The starting design is an 86-residue minibinder that rests its second helix, several strands and nearby loops against a NifU-like protein. All structures and binding changes described here are computational predictions, not measurements.

Target sequence: MSGLEDLYQELILDHSKRPHGKGLLGAGDDPHTAESHQRNPICGDDITLRARVSDDGERITEVSWEGSGCSISQASASMLTELVIGHSRAEAAELIDGFREALRSRGAIELDEDVYGDAAALTGVSRYVARVKCAMLGWVALEDALLRA

Starting binder: QEEYFPDGSYMIYNPEDRGFEVSENMSPENFEKAFSKLSKDLGEYVYAIHFKDDKIYVAAAKNGKPKFKTFDSSQRDEMHDWIDEQ

This is the structural model for those sequences.
Amino acid sequence: MSGLEDLYQELILDHSKRPHGKGLLGAGDDPHTAESHQRNPICGDDITLRARVSDDGERITEVSWEGSGCSISQASASMLTELVIGHSRAEAAELIDGFREALRSRGAIELDEDVYGDAAALTGVSRYVARVKCAMLGWVALEDALLRA
Amino acid sequence: QEEYFPDGSYMIYNPEDRGFEVSENMSPENFEKAFSKLSKDLGEYVYAIHFKDDKIYVAAAKNGKPKFKTFDSSQRDEMHDWIDEQ
Repeated sequence: MSGLEDLYQELILDHSKRPHGKGLLGAGDDPHTAESHQRNPICGDDITLRARVSDDGERITEVSWEGSGCSISQASASMLTELVIGHSRAEAAELIDGFREALRSRGAIELDEDVYGDAAALTGVSRYVARVKCAMLGWVALEDALLRA
Repeated sequence: QEEYFPDGSYMIYNPEDRGFEVSENMSPENFEKAFSKLSKDLGEYVYAIHFKDDKIYVAAAKNGKPKFKTFDSSQRDEMHDWIDEQ
């Protein structure tokens, strides 16, 4: 059956197979690096994500992560990593809020490719209730990490 | 919207996710019993996922009619595909 075409676009599959940022980077003694652990309590998927900000604290300079999950969670973390490097904390927070709103919209809100880049391919996830938290996992982890970096 | 068993295992409905939290120690038999009981009172599509002993036990219900399937623990995408297609 091809009913899951929204979920298995070539771009999503490419990110899941060759994920950006997978493989934790950095040492625990870097004052500009923070780490978050997030777990989906319904399916048990998890992620550990590290974010590094610039010396002045304004911009995200590195994101790295590891974790277990489905292809959607892996692709989403990869797309997030590629998207946010170079953005300010405030810009990342806005991106995360907009992504959350779109994924919880049950198909009502499309992600703008000019804003979200490759992550716009995840627009269809909002139609699959069991995948929403898969796609959100890395984004929630980044949100949490940035509160401490 | 919750079910507890004498061995301390439990299943709890989370309406925001339309899914269930399932204790790690829940037996496959009690998983099916709890899901069948709890899903009958719920009108929307609901689902549950339980990892135990290198297997994934999965349930979905629509209009109070549950279906069940079992996957190997390595088959997360296949398991999610099944849920999405119900």

The binder's second helix lies along the target's Leu4, Tyr8, Cys70, Ser71 and Arg131. Its strands cover the target's Pro41, Ile42, Cys43, Val129 and Ala130, while acidic residues in its loops pair with the target's Arg104, Arg106 and Lys133. Each new design is made from, and compared with, the best so far, called the template.

## Design 1: E44W

The binder's loop residue Glu44 forms a salt bridge with target Arg106. Would we expect better or worse binding after E44W?

Result: Neither, predicted binding is similar, and the template stays. Trp44 finds no lasting partner, which suggests that this salt bridge is dispensable.

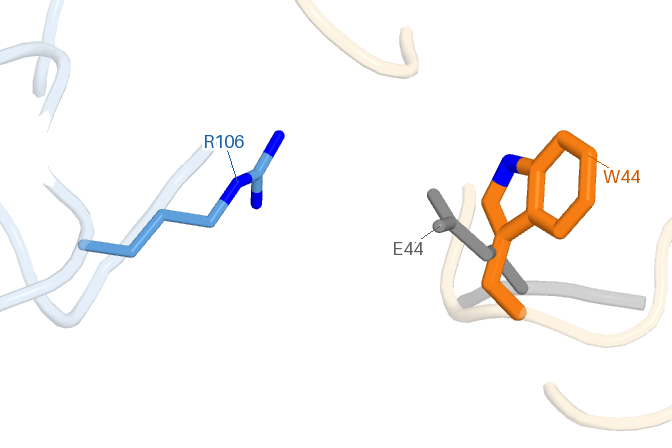
E44W beside target Arg106, with the old side chain gray, the new one orange and the target's residues blue. The close-ups each come from a single predicted structure, whose polar contacts are dashed; the text counts only contacts that most of the models share.

## Design 2: H80F

His80, on the binder's second helix, rests against target Cys70 and Arg131. Does predicted binding drop with H80F?

Result: No, it climbs, and this becomes the template. Phe80 keeps those neighbors and adds target Cys43, Ala130 and Cys134. Binder Asp77 also gains a salt bridge to target Arg131, and binder Asp84 reaches target Leu4. A nonpolar ring probably suits this largely hydrophobic pocket better than polar histidine does.

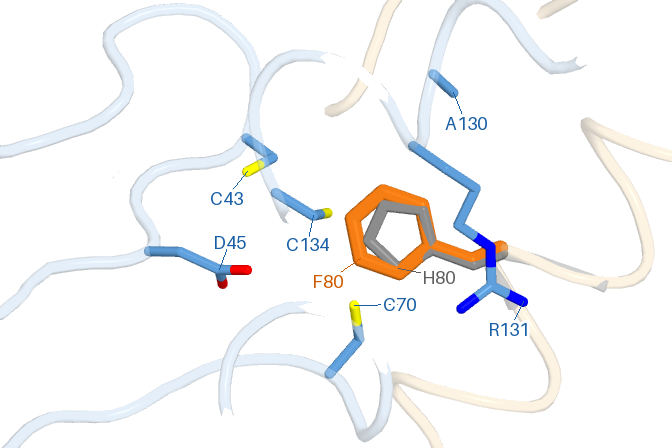
H80F among target Cys43, Asp45, Cys70, Ala130, Arg131 and Cys134.

## Design 3: D84W

A helical turn away, binder Asp84 touches target Leu4 and Tyr128 and pairs with Arg131. Is D84W predicted to bind worse?

Result: Yes, far worse. Trp84 retains only Tyr128, binder Tyr45 and Tyr47 leave target Val129, and binder Glu44 loses its salt bridge. The lost charge and a bulky ring that shifts the interface may both contribute.

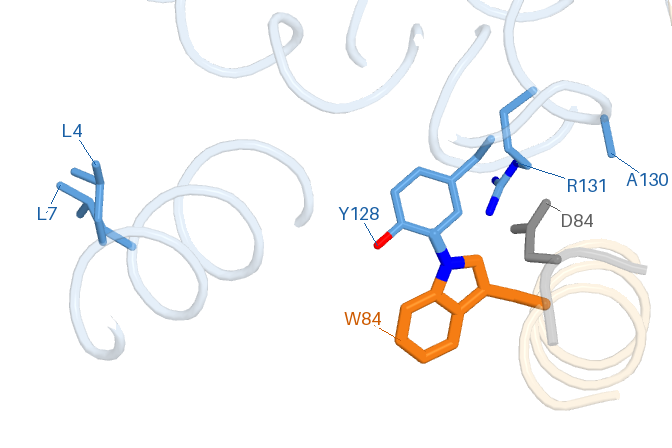
D84W near target Leu4, Leu7, Tyr128, Ala130 and Arg131.

## Design 4: D77E

On the same helix, binder Asp77 hydrogen-bonds to the side chain and backbone of target Ser71 and pairs with Arg131. How does D77E affect computed affinity?

Result: Predicted affinity increases, and D77E joins the template. Glu77 makes the same polar bonds, so the contacts do not explain the gain. Its extra length may allow a more relaxed geometry.

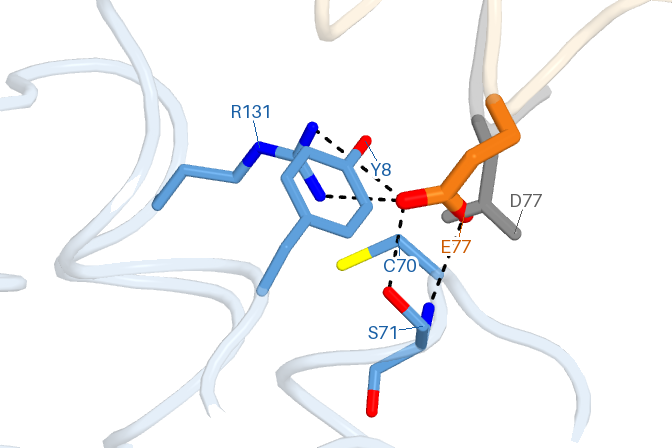
D77E near target Tyr8, Cys70, Ser71 and Arg131.

## Design 5: F51Y+D81L+I83R

The binder's strand residue Phe51 touches target Cys43, and its helical Ile83 touches target Ala130. Binder Asp81 lies against target Leu4, hydrogen-bonds to Tyr8 and pairs with Arg131. Would F51Y+D81L+I83R be expected to bind better or worse?

Result: Far worse, by prediction. Tyr51 adds a hydrogen bond to the Cys43 backbone, but Leu81 merely touches Tyr8, and Arg83 brings positive charge close to Arg131. Poorer charge matching is a plausible cause, though the mutations are not separated.

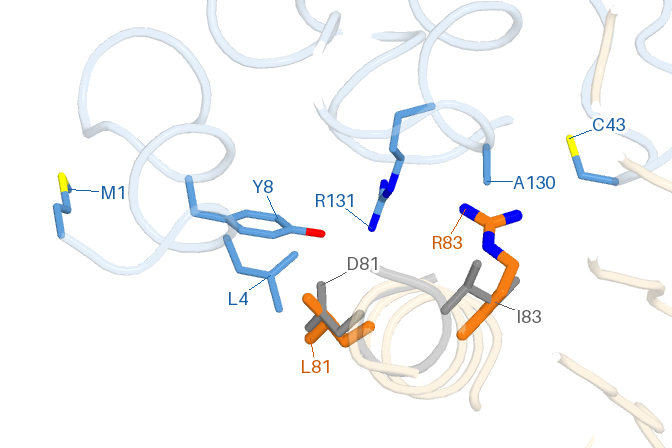
D81L+I83R near target Leu4, Tyr8, Cys43, Ala130 and Arg131.

## Design 6: E44G

Binder Glu44 still pairs with target Arg106 in the template. Judge E44G: does modelled binding drop?

Result: Yes, predicted binding drops. Gly44 makes no lasting contact, and binder Arg18 stops leaning on Arg106. Tryptophan gives up the same salt bridge without penalty, so the cost may come from glycine loosening the loop.

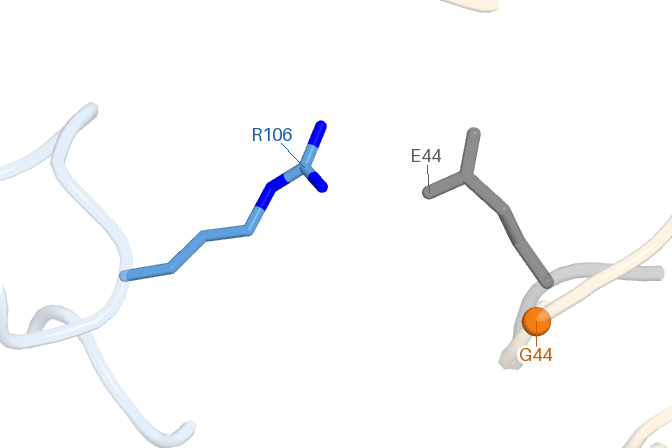
E44G beside target Arg106.

## Design 7: G19A+F51Y+D81N

The binder's strand residue Gly19 grazes target Ile42, its Phe51 meets target Cys43, and its Asp81 bonds to target Tyr8 and Arg131. Is G19A+F51Y+D81N predicted to bind worse?

Result: No, about equally, and the template is unchanged. Ala19 settles against Ile42, Tyr51 stays on Cys43, and Asn81 hydrogen-bonds to both Tyr8 and Arg131. Hydrogen bonding may matter more than charge at position 81, although the other mutations could mask a loss.

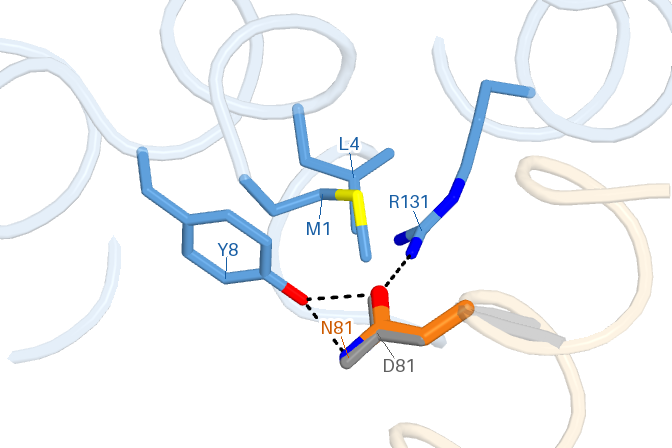
D81N near target Met1, Leu4, Tyr8 and Arg131.

## Design 8: G19M

Binder Gly19, with no side chain, only brushes target Ile42. What does G19M do to computed affinity?

Result: Predicted affinity decreases sharply. Met19 contacts Ile42, but binder Glu21 and Ile49 lose target Pro41 and Cys43, respectively. There seems to be room for alanine, whereas methionine may push this target loop away.

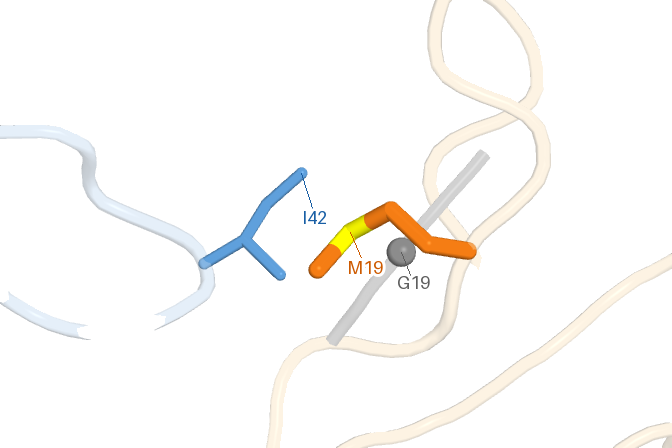
G19M beside target Ile42.

## Design 9: E16M

The binder's loop residue Glu16 forms a salt bridge with target Arg104. Would we expect better or worse binding after E16M?

Result: Neither, the prediction is similar, and Glu16 stays. Met16 lies along Arg104, so nonpolar contact may make up for the lost charge pair.

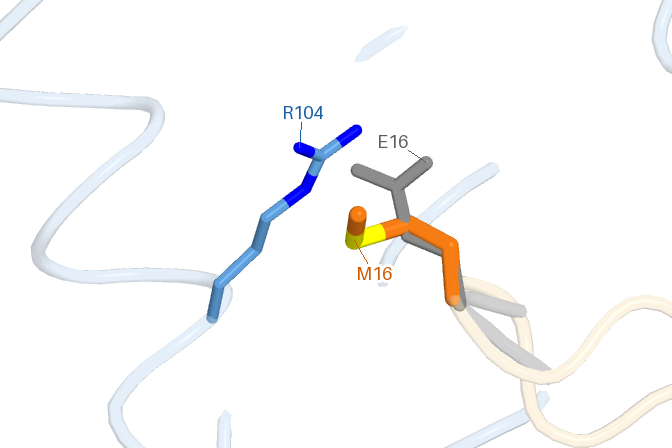
E16M beside target Arg104.

## Design 10: R18V+E21F+D81I

On the binder's third strand, Arg18 touches target Arg106 and Val129, and Glu21 touches target Pro41. Binder Asp81 bonds to target Tyr8 and Arg131. Does predicted binding drop with R18V+E21F+D81I?

Result: Yes, it drops steeply. Val18 keeps only Val129, Phe21 adds target Ile42, and Ile81 touches target Leu4 and Tyr8 without polar bonds. Losing those bonds is a likely contributor, but no single mutation can be blamed.

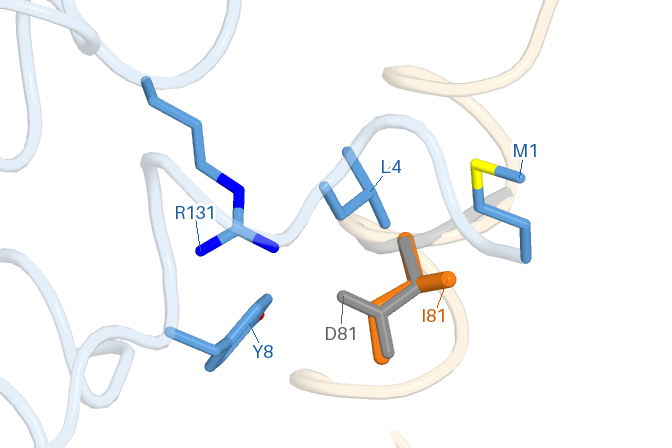
D81I near target Met1, Leu4, Tyr8 and Arg131.

## Design 11: Y47I+F80V+I83D

The binder's strand residue Tyr47 spans target Ile42, Val129 and Ala130. Its Phe80 fills the cysteine-lined pocket, and its Ile83 also meets Ala130. Is Y47I+F80V+I83D predicted to bind worse?

Result: Yes, far worse. The binder cannot be placed reliably, so its new contacts are unknown. Shrinking the aromatic residues while adding a charge may undo the hydrophobic center of the interface.

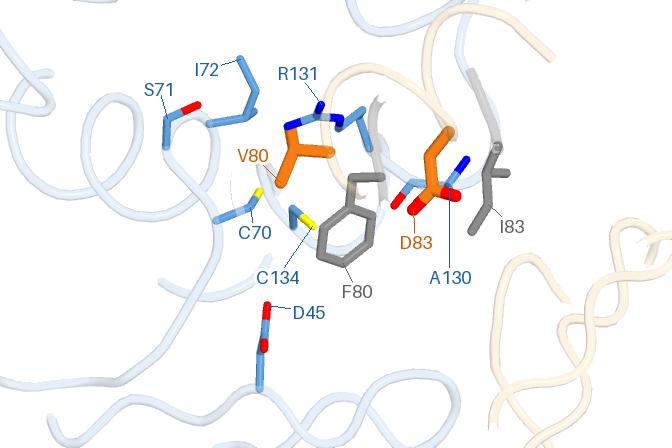
F80V+I83D laid onto the template's pose, near target Asp45, Cys70, Ala130, Arg131 and Cys134.

## Design 12: S74D

Binder Ser74 sits in a loop without a persistent target partner. How does S74D affect computed affinity?

Result: No discernible effect is predicted, and Ser74 stays. Asp74 also lacks a partner, so its charge probably has little to act on.

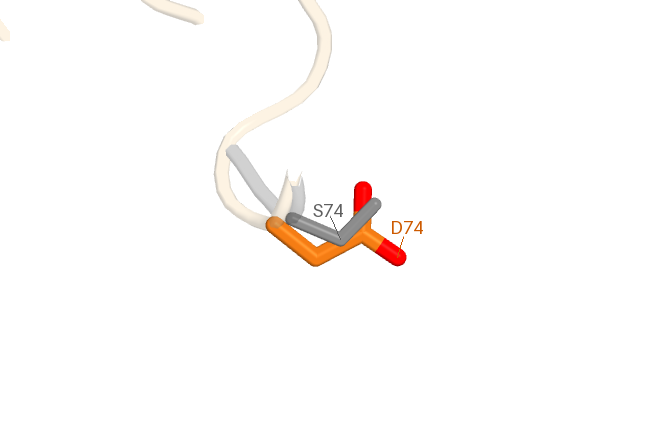
S74D, with no target residue close enough to draw.

## Design 13: D81H

Binder Asp81 touches target Leu4 and bonds to Tyr8 and Arg131. Would D81H alone be expected to bind better or worse?

Result: Far worse, by prediction. His81 only skims Arg131 and loses the other contacts. Polarity alone seems insufficient: the ring probably cannot place hydrogen bonds where aspartate or asparagine can.

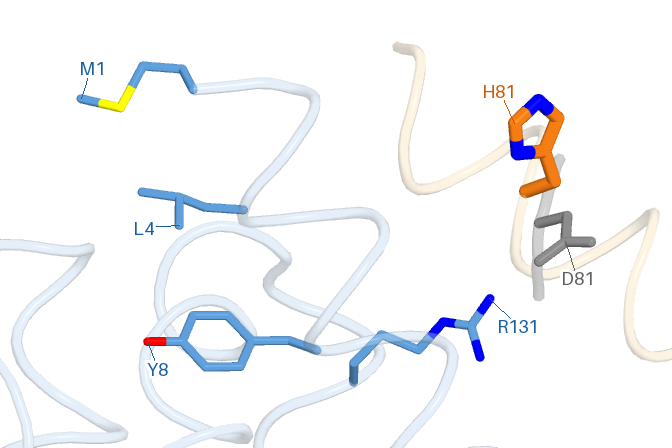
D81H near target Met1, Leu4, Tyr8 and Arg131.

## Design 14: Y45L+A60V+E85L

The binder's loop residue Tyr45 touches target Val129, its strand residue Ala60 has no regular target contact, and its helical Glu85 meets target Leu4. Judge Y45L+A60V+E85L: does predicted binding drop?

Result: No, it climbs, and all three mutations enter the template. Leu45 keeps Val129, Val60 stays off the target, and Leu85 covers target Gly3 and Leu4. Binder Asp84 also reaches target Leu7. Leucine at 85 plausibly suits this nonpolar patch, but the gain belongs to the set.

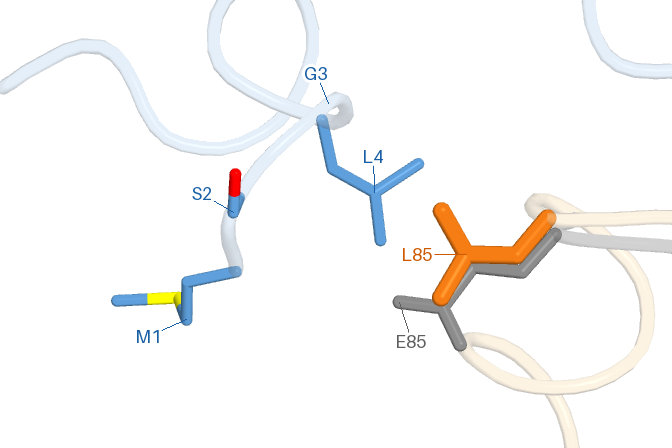
E85L beside target Met1, Ser2, Gly3 and Leu4.

## Design 15: Y47M

Binder Tyr47 lies across target Ile42, Val129 and Ala130. Is Y47M predicted to bind worse?

Result: Yes, worse. Met47 touches the same residues, so the contacts do not explain the loss. A broad, rigid ring may fit this surface better than a flexible chain.

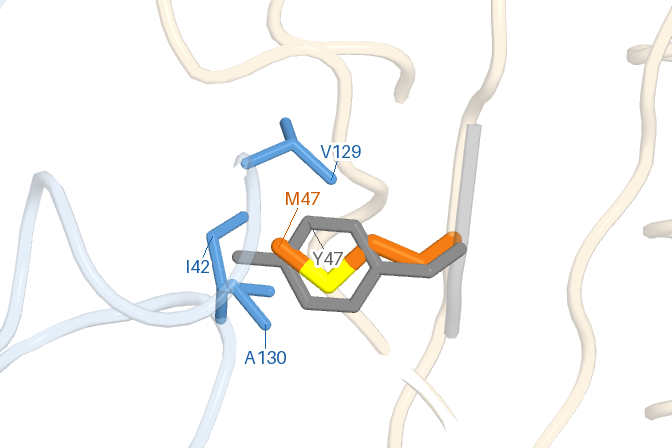
Y47M against target Ile42, Val129 and Ala130.

## Design 16: F80Y

Binder Phe80 nestles among target Cys43, Cys70, Ala130, Arg131 and Cys134. What does F80Y do to computed affinity?

Result: Predicted affinity shows no discernible change, and Phe80 stays. Tyr80 hydrogen-bonds to target Asp45, but both it and binder Phe51 lose Cys43. The gain and losses may cancel.

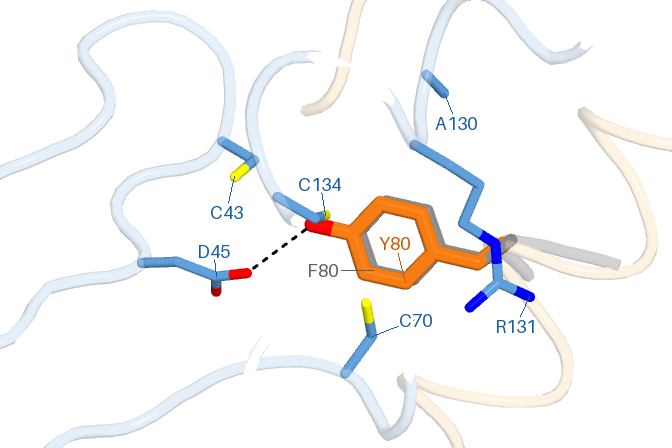
F80Y among target Cys43, Asp45, Cys70, Ala130, Arg131 and Cys134.

## Design 17: R18W

Binder Arg18 rests on target Val129 and the like-charged Arg106. Would we expect better or worse binding after R18W?

Result: Worse, by prediction. Trp18 keeps both neighbors and adds target Val132, while binder Glu16 trades its salt bridge with target Arg104 for a backbone hydrogen bond. Since E16M tolerates losing that bridge, the contacts offer no clear explanation.

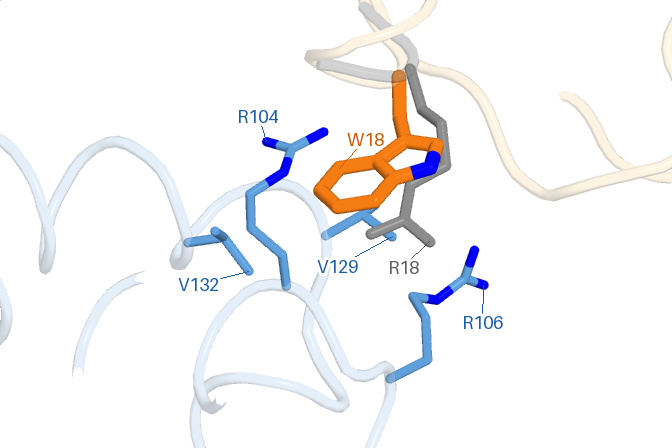
R18W near target Arg104, Arg106, Val129 and Val132.

## What the target wants

The best design carries Y45L+A60V+D77E+H80F+E85L. It is predicted to bind far better than the starting design, with a confidently modelled interface.

Final binder: QEEYFPDGSYMIYNPEDRGFEVSENMSPENFEKAFSKLSKDLGELVYAIHFKDDKIYVAVAKNGKPKFKTFDSSQREEMFDWIDLQ

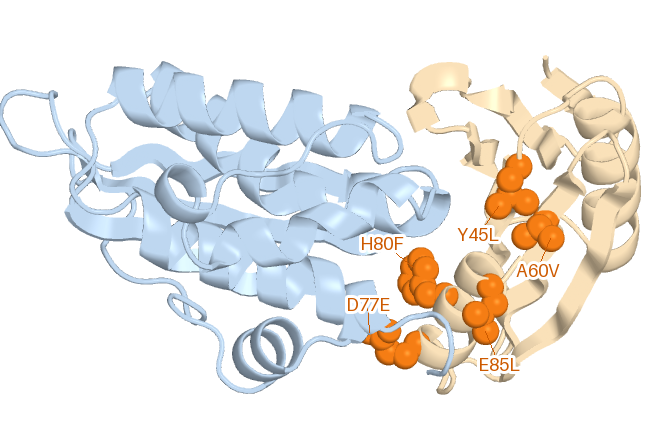
The final complex, with the target pale blue, the binder pale orange and the mutated side chains as orange spheres.

The predictions favor an aromatic center on the binder: phenylalanine or tyrosine at 80 in the target's cysteine-lined pocket, and tyrosine at 47 across target Ile42, Val129 and Ala130. Beside it, they favor acidic binder residues around target Arg131, with Glu77 also bonding to target Ser71, Asp81 bonding to target Tyr8, and Asp84 touching target Tyr128. Asparagine at 81 is tolerated in one combination. Leucines at 45 and 85 with valine at 60 are favored as a group, while the outer salt bridges from binder positions 16 and 44 appear replaceable.

The predictions disfavor tryptophan at binder positions 18 and 84, methionine at 19 and 47, glycine at 44 and histidine at 81. Combined mutations also warn, less directly, against hydrophobic residues at 81, charges at 83 and smaller side chains in the aromatic center.